Mutating a minibinder against an ArsR family transcriptional regulator

The target was an ArsR family transcriptional regulator: MAHETPSERTETVATPERRRVIAGLADGTVETVADLQVRGRADEIAAKLRETHLPALEEAGYIEWNREEGTINPGPNFEEAGDHVADLPDPDGEPADD

The starting minibinder was: SNMTKEERIDIIVNEIMDYVKEIIKEDLSEEETREYAEKVRKRLSKKTQEAILDFAVNGNEEGRDEGSFQIKRTIKKIKKAQ

In silico complex, binder last:
């Protein structure tokens, strides 16, 4: 499996939800989907993470996700995703889905 | 809107207090909760504080999502340092 190019990597981690996963793994504040849930939207956030965001990050090798335990860990390509997240500030109050 | 800086800070602190009450399982007084929330606010970037405010004032849901993540993350870091 080939590594993503810089342009593909930027696109893959462009979504705020995905950036938050990478940032939380980098500083040890995220271990499970529950750590990423938002008050009042927990089921919606969990569904989007499980159906869309975690699979995309896993496919790129940025995370390893144990679905039975619910744990999320850095994957073999994690450093590549972390460098991009550190360089991309979050949008100020704009909708996240470009 | 013509909110003062003090009014904006109060809104942001009140939003953070809800997370402090939920995450810090100790029986904190209202004053202690506010002091903790102010400690959290001071560690948040200006961009994050504006996102929290944008949710509270304008209902921007990405502001809630970003604020929730950064507040929880900051509280966890504060607890690790203790």
């Amino acid at each position: 499996m080939a590594h993503e190019t810089p342009s593909e990597r930027t696109e893959t981690v462009a979504t705020p939800e995905r950036r938050r996963v990478i940032a939380g793994l980098a500083d040890g504040t995220v271990e499970t989907v529950a750590d990423l849930q938002v008050r009042g939207r927990a089921d919606e956030i969990a569904a989007k993470l499980r159906e869309t965001h975690l699979p995309a990050l896993e496919e790129a090798g940025y995370i390893e996700w144990n679905r039975e335990e619910g744990t999320i860990n850095p994957g073999p390509n994690f450093e590549e995703a972390g460098d991009h997240v550190a360089d991309l500030p979050d949008p100020d109050g704009e909708p996240a889905d470009d | 809107s013509n909110m003062t800086k003090e009014e904006r800070i109060d809104i942001i602190v009140n939003e953070i207090m809800d997370y402090v009450k939920e995450i810090i399982k100790e029986d904190l007084s209202e004053e202690e909760t506010r002091e903790y929330a102010e400690k959290v606010r001071k560690r948040l970037s200006k961009k994050t504080q504006e996102a929290i405010l944008d949710f509270a004032v304008n209902g921007n849901e990405e502001g809630r999502d970003e604020g929730s993540f950064q507040i929880k993350r900051t509280i966890k870091k504060i607890k690790k340092a203790q």

All structures and binding outcomes described here were computed, and none was measured.

1. The first design carried F69Y, in helix 4 of the binder, where Phe69 rested against the target's Arg20 and Leu36. Grafting it onto the starting sequence, the initial baseline, greatly loosened the predicted grip. The variant could not be placed reliably. Since tyrosine adds only a hydroxyl, the site probably had little tolerance for extra bulk or polarity at the ring's tip.

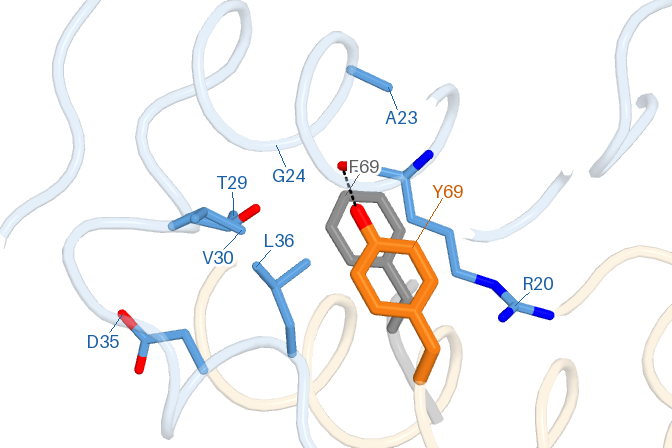
F69Y, with the old side chain gray, the new one orange and target residues, including Arg20, Val30 and Leu36, blue. Here and below, any dashes link polar atoms that lie close in one sampled model; the discussion ignores those that don't recur across predictions.

2. K5R+K46N replaced lysines in helices 1 and 3, neither in steady contact with the target. The binder was predicted to hold on more tightly, and this became the baseline. The pose shifted, but neither new residue made a lasting contact, so the contacts did not explain the gain.

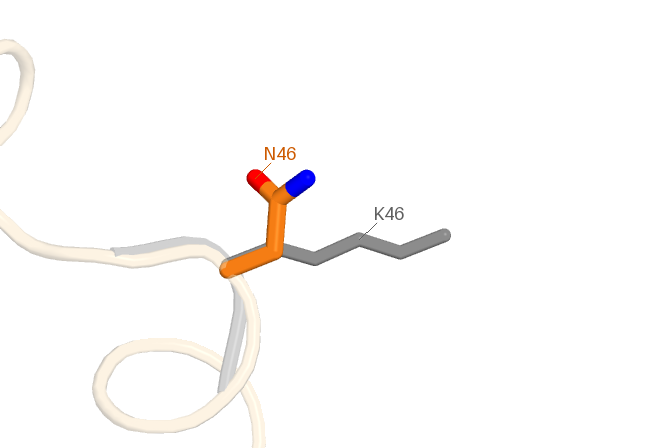
K46N, with the old binder superposed on the new pose and no target residue near enough to draw.

3. In R43K+E66D, Arg43 of helix 2 had grazed the target's Glu94, and Glu66 of helix 4 had formed a salt bridge with its Arg20. The modelled binder engaged far less tightly than the baseline. No dependable pose emerged. The shorter aspartate may have struggled to reach Arg20, although R43K could have contributed.

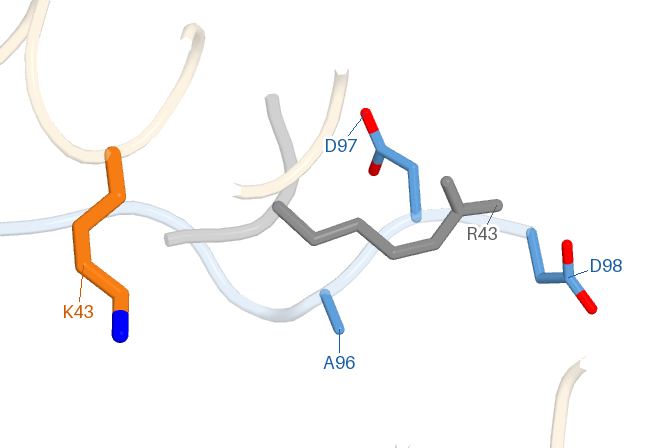
R43K, overlaid on the earlier pose, with target Ala96, Asp97 and Asp98.

4. S45T+S68L changed a loop serine that brushed the target's Pro91 and Gly93, and a helix 4 serine lying against its Val38. The pair improved predicted binding and was carried forward. Thr45 settled against target Asp92 and Gly93, and Leu68 against Val38. The binder's Arg64 gained a hydrogen bond to the target's Arg39 backbone, while its Asp18 and Glu61 lost salt bridges. Leucine plausibly suited the nonpolar valine better, but either mutation could have been responsible.

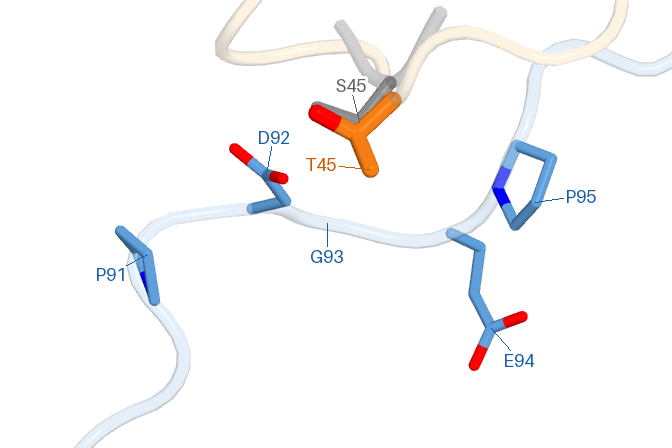
S45T with target residues Pro91 through Pro95.

5. F69L+K72Y altered helix 4, where Phe69 now contacted the target's Arg20, Val30 and Leu36, and Lys72 lay against its Asp35 while hydrogen bonding to the backbone of Ala34 and Gln37. The target was predicted to be bound far worse than by the baseline. No convincing placement was found. Losing the flat ring, the lysine's amino group or both could have accounted for this.

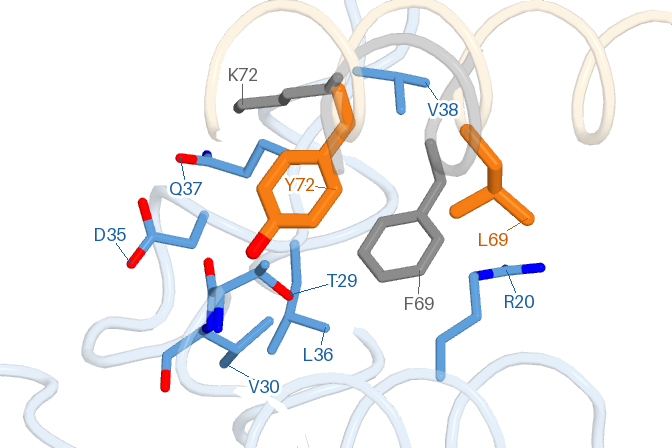
F69L+K72Y, overlaid on the earlier pose, with target residues including Arg20, Asp35, Leu36 and Gln37.

6. K72D+R73M removed the same lysine and its neighbour Arg73, which touched the target's Ala23 and Thr29 and paired with its Asp27. These mutations sharply weakened the computed grip. The pose was uncertain. Removing two positive charges and adding a negative one probably suited the acidic surface around target Asp27 and Asp35 poorly.

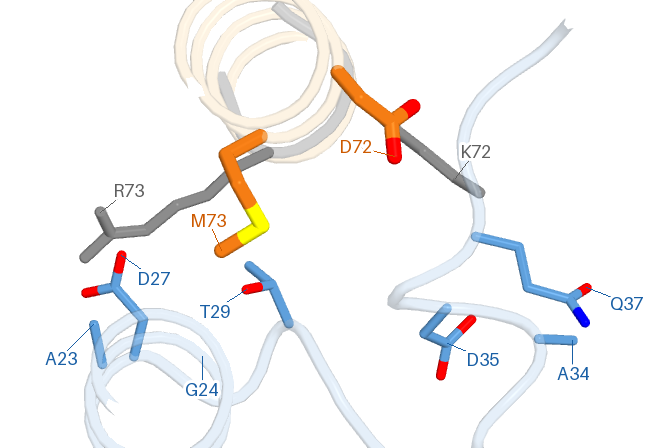
K72D+R73M with target residues including Asp27, Thr29, Asp35 and Gln37.

7. D65S+K76R also lay in helix 4. Asp65 had formed a salt bridge with target Arg41, while Lys76 had paired with target Asp35 and hydrogen bonded to the Thr29 backbone. The binder was predicted to hold on much more loosely than the baseline. Ser65 only skimmed target Arg20 and Val38; Arg76 kept its salt bridge but moved its backbone hydrogen bond to Asp35. Either change could have been costly.

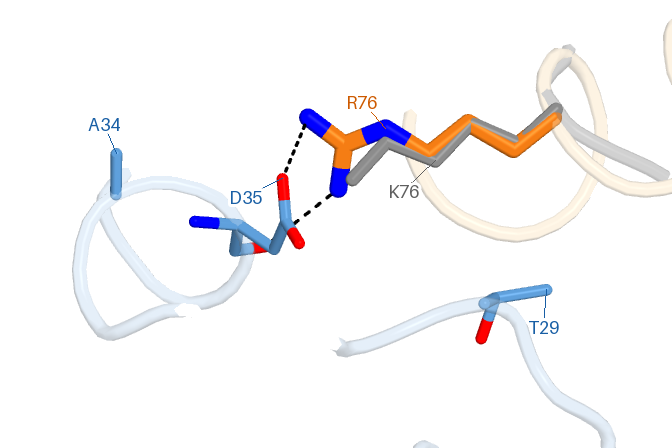
K76R with target Thr29, Ala34 and Asp35.

8. E66I replaced the glutamate that lay against and paired with target Arg20, close to the like charge of target Asp92. This binder was predicted to engage far less tightly than the baseline. Ile66 scarcely reached Arg20. The lost salt bridge apparently outweighed any relief from repulsion, and together with the design containing E66D, this suggested a need for both charge and length.

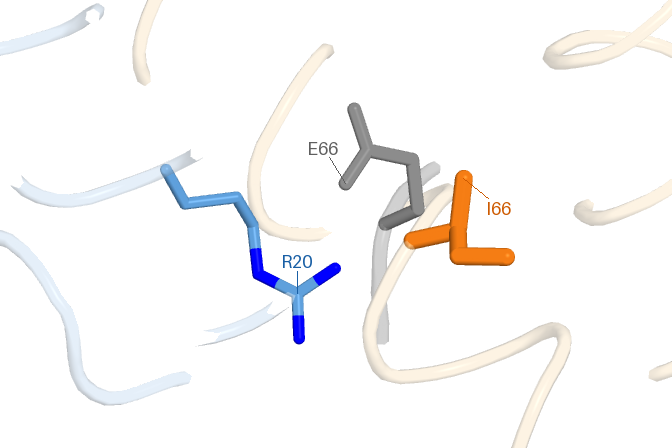
E66I with target Arg20.

9. F69R+K76R put arginines in place of the ring against target Arg20, Val30 and Leu36 and the lysine linking target Thr29 and Asp35. Predicted binding fell steeply from the baseline. There was no trustworthy pose to inspect. A positive charge beside Arg20 and two nonpolar residues seemed a poor match, though its effect could not be separated from that of K76R.

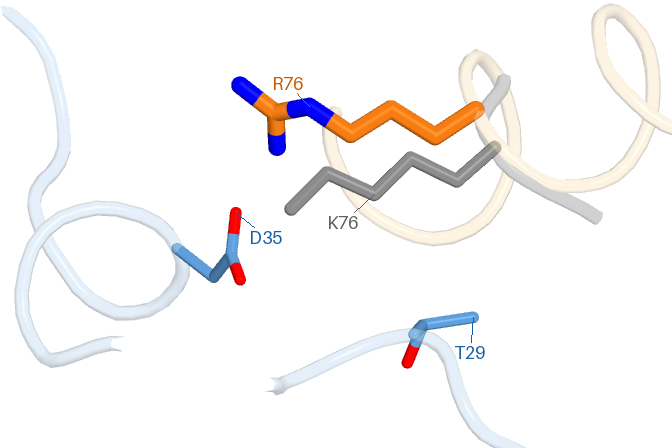
K76R, overlaid on the earlier pose, with target Thr29 and Asp35.

10. In K42G+L68K, Lys42 of helix 2 had lightly touched the target's Ala96 and Asp98, and Leu68 had leaned on its Val38. The target was expected to be bound far worse than by the baseline. Gly42 remained peripheral. Lys68 kept the Val38 contact and hydrogen bonded to the target's Arg39 backbone, but the binder's Tyr19 and Arg64 lost their own bonds there. That exchange may have been unfavourable, and glycine may also have destabilised helix 2.

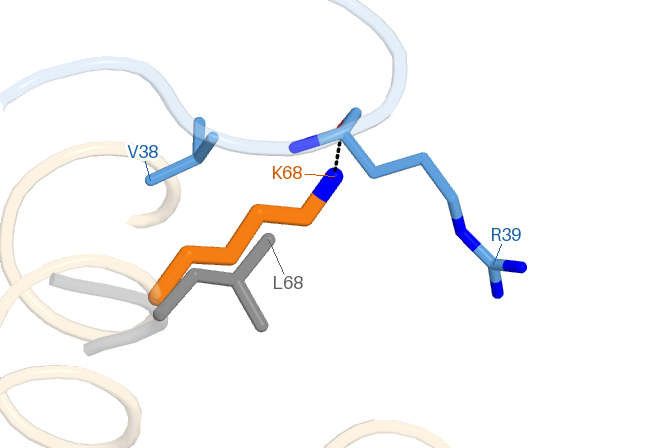
L68K with target Val38 and Arg39.

11. R64V+F69Y combined the earlier ring substitution with replacement of the helix 4 arginine that bonded to the backbone of target Arg39, despite their like charges. Adding both to the baseline greatly loosened the modelled grip. Val64 only grazed target Arg41, and Tyr69 retained Arg20 and Leu36 but lost Val30. Because F69Y had already been damaging alone, this said little about position 64.

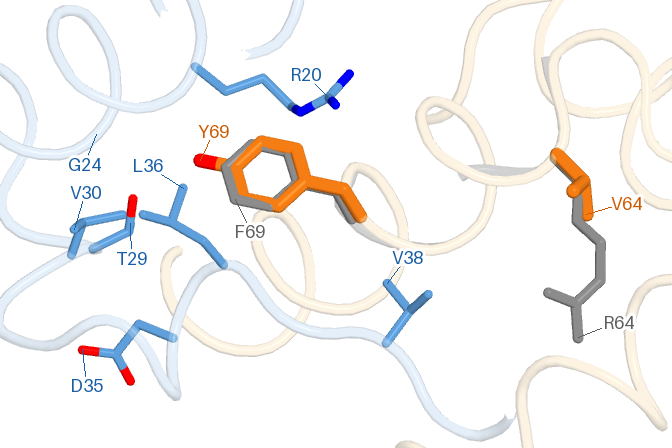
R64V+F69Y with target residues including Arg20, Val30, Leu36 and Val38.

12. Y19K+R41K changed Tyr19 in helix 1, which lay against target Arg39 and hydrogen bonded to its backbone, and the binder's own Arg41 in helix 2, which brushed target Ala96. The predicted hold was much looser than the baseline's. The pose shifted, Lys19 hardly met Arg39, and Lys41 had no regular partner. Swapping an aromatic ring for a positive charge beside an arginine was the likelier cause, though it was not tested alone.

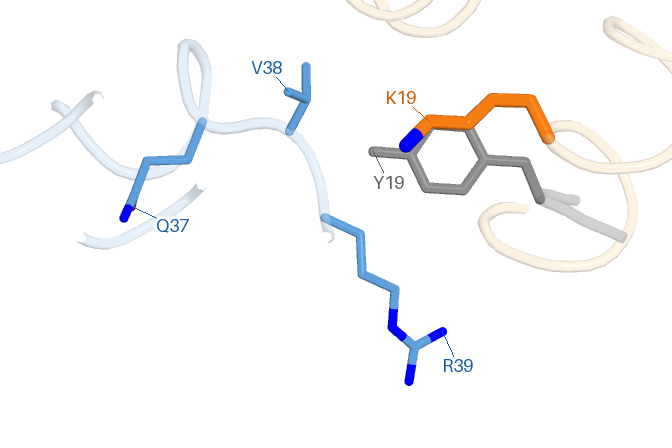
Y19K with target Gln37, Val38 and Arg39.

13. T45S+L68D reverted the loop threonine that contacted target Asp92 and Gly93 and replaced the leucine on target Val38. The computed engagement was far weaker than the baseline's. The binder found no well-defined position. As with the design containing L68K, a charge beside the nonpolar valine was a plausible cause, but both designs carried another mutation.

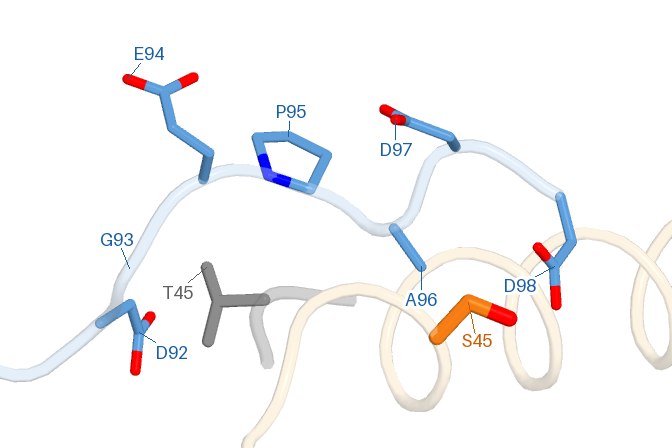
T45S, overlaid on the earlier pose, with target residues Asp92 through Asp98.

14. D65Y exchanged the aspartate paired with target Arg41 for an aromatic residue. It greatly reduced predicted binding relative to the baseline. Tyr65 contacted the target's Arg20, Val38 and Ile45 and hydrogen bonded to its Leu36 backbone. However, the salt bridge was gone, and the binder's Phe69 and Arg73 lost touch with target Val30 and Ala23, respectively. The added packing apparently could not repay those losses.

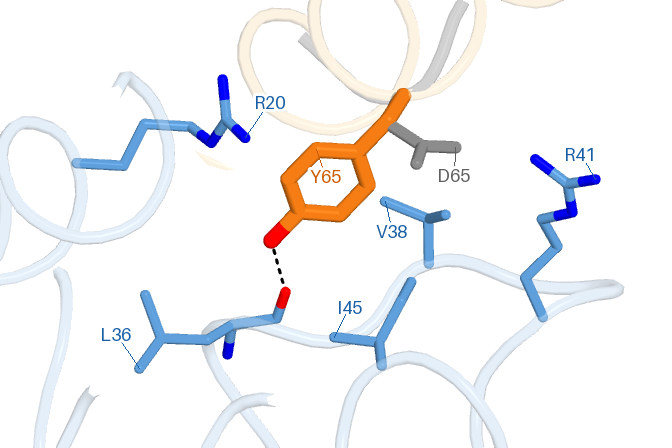
D65Y with target Arg20, Leu36, Val38, Arg41 and Ile45.

15. E22Q+F69Q neutralised a helix 1 glutamate paired with target Arg39 and removed the ring against target Arg20, Val30 and Leu36. The target was predicted to be bound much worse than by the baseline. The arrangement of the complex was unresolved. Polar glutamine was probably a poor substitute for phenylalanine, and losing the charge at position 22 may have added to the cost.

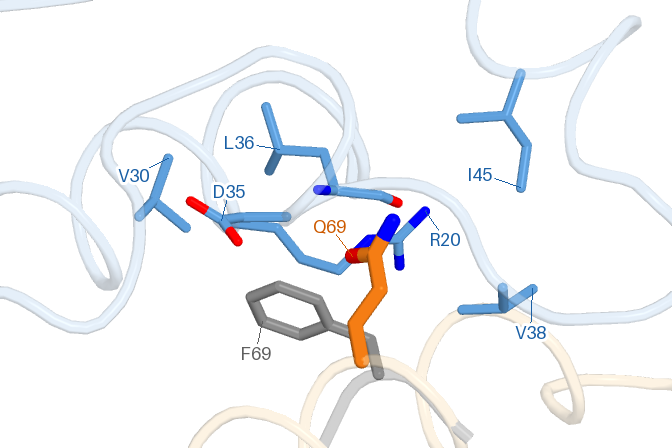
F69Q, overlaid on the earlier pose, with target residues including Arg20, Val30 and Leu36.

16. R73H replaced the arginine that formed a salt bridge with target Asp27 and rested on Ala23 and Thr29. It left the predicted grip about unchanged, and the baseline stood. His73 lay against Asp27 and Thr29 and hydrogen bonded to both. These bonds probably made up for the salt bridge, something the earlier methionine could not have offered.

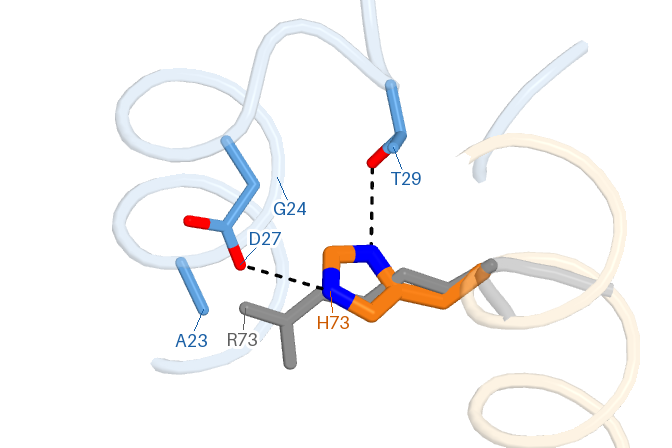
R73H with target Ala23, Gly24, Asp27 and Thr29.

17. In N46D+K77Q, Asn46 of helix 3 had shared a backbone-to-backbone hydrogen bond with target Glu94, and Lys77 of helix 4 had paired with target Asp27 and touched Thr29. The binder was predicted to hold on about as tightly as the baseline, which was retained. Asp46 merely brushed target Ala96, while Gln77 hydrogen bonded to Asp27. New bonds from the binder's Lys76 and Lys80 to the target backbone may have offset the losses.

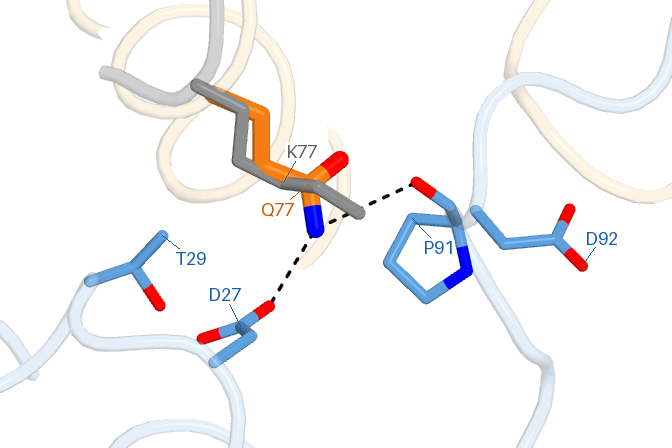
K77Q with target Asp27, Thr29, Pro91 and Asp92.

18. Q49R changed a helix 3 glutamine in marginal contact with target Ala96. The binder bearing it was predicted to engage more tightly and became the new baseline. Arg49 had no persistent partner, so direct contacts offered no explanation. Longer-range attraction to the target's acidic C-terminal tail was one possibility.

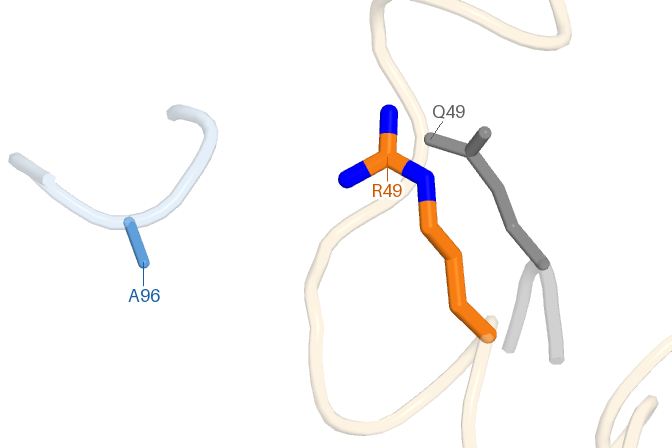
Q49R with target Ala96.

19. K72V+K76R replaced Lys72, which hydrogen bonded to the target backbone at Ala34, Asp35 and Gln37, and Lys76, which linked target Thr29 and Asp35. Predicted binding dropped far below the baseline's. Val72 made only glancing contact with Asp35, and Arg76 again traded the Thr29 backbone bond for one to Asp35. Valine's inability to donate side-chain hydrogen bonds was a likely cause, although every design containing K76R had fared badly.

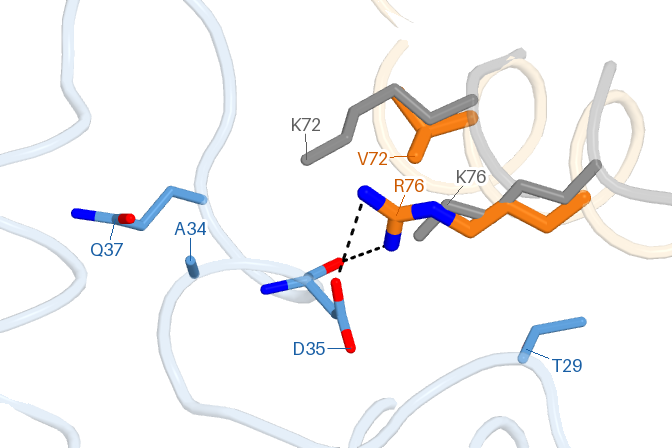
K72V+K76R with target Thr29, Ala34, Asp35 and Gln37.

The best overall was design 18, which carried K5R+S45T+K46N+Q49R+S68L. It was predicted to bind far better than the starting design, with a confidently modelled interface. Its sequence was: SNMTREERIDIIVNEIMDYVKEIIKEDLSEEETREYAEKVRKRLTNKTREAILDFAVNGNEEGRDEGLFQIKRTIKKIKKAQ

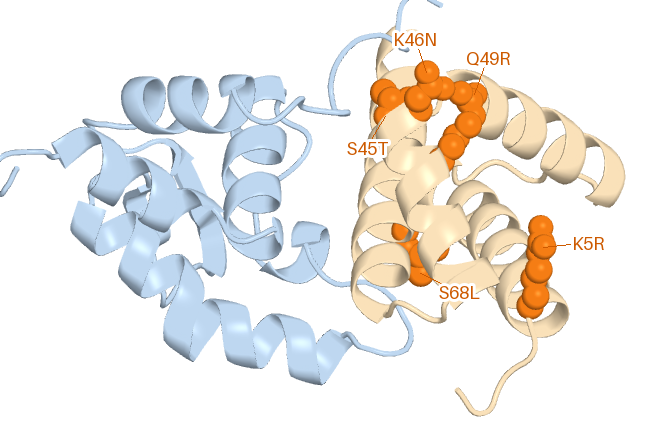
The final complex, with the target pale blue, the binder pale orange and side chains that differ from the start as orange spheres.

For this target, the predictions favoured an interface carried by helix 4, with a nonpolar centre flanked by complementary charges. At the centre they preferred Phe69, against the target's Arg20, Val30 and Leu36. Every design that replaced it fared far worse, even with tyrosine as the only change. Leucine at 68 appeared to suit target Val38, though that position was never varied alone. Single mutations supported keeping the binder's Asp65 and Glu66, opposite target Arg41 and Arg20, respectively.

Paired mutations suggested, less firmly, keeping lysines at 72 and 76 to bond with the target backbone, and Tyr19 and Glu22 in helix 1 to meet target Arg39. Binder positions 73 and 77 were more forgiving, accepting histidine and glutamine that still hydrogen bonded to target Asp27. Some gains came from residues without steady contacts, so the periphery also deserved attention. The predictions argued against charge at 68, any of the tested substitutes for Phe69, acidic or nonpolar replacements for Lys72, and trading the salt bridges at 65 and 66 for hydrophobic bulk.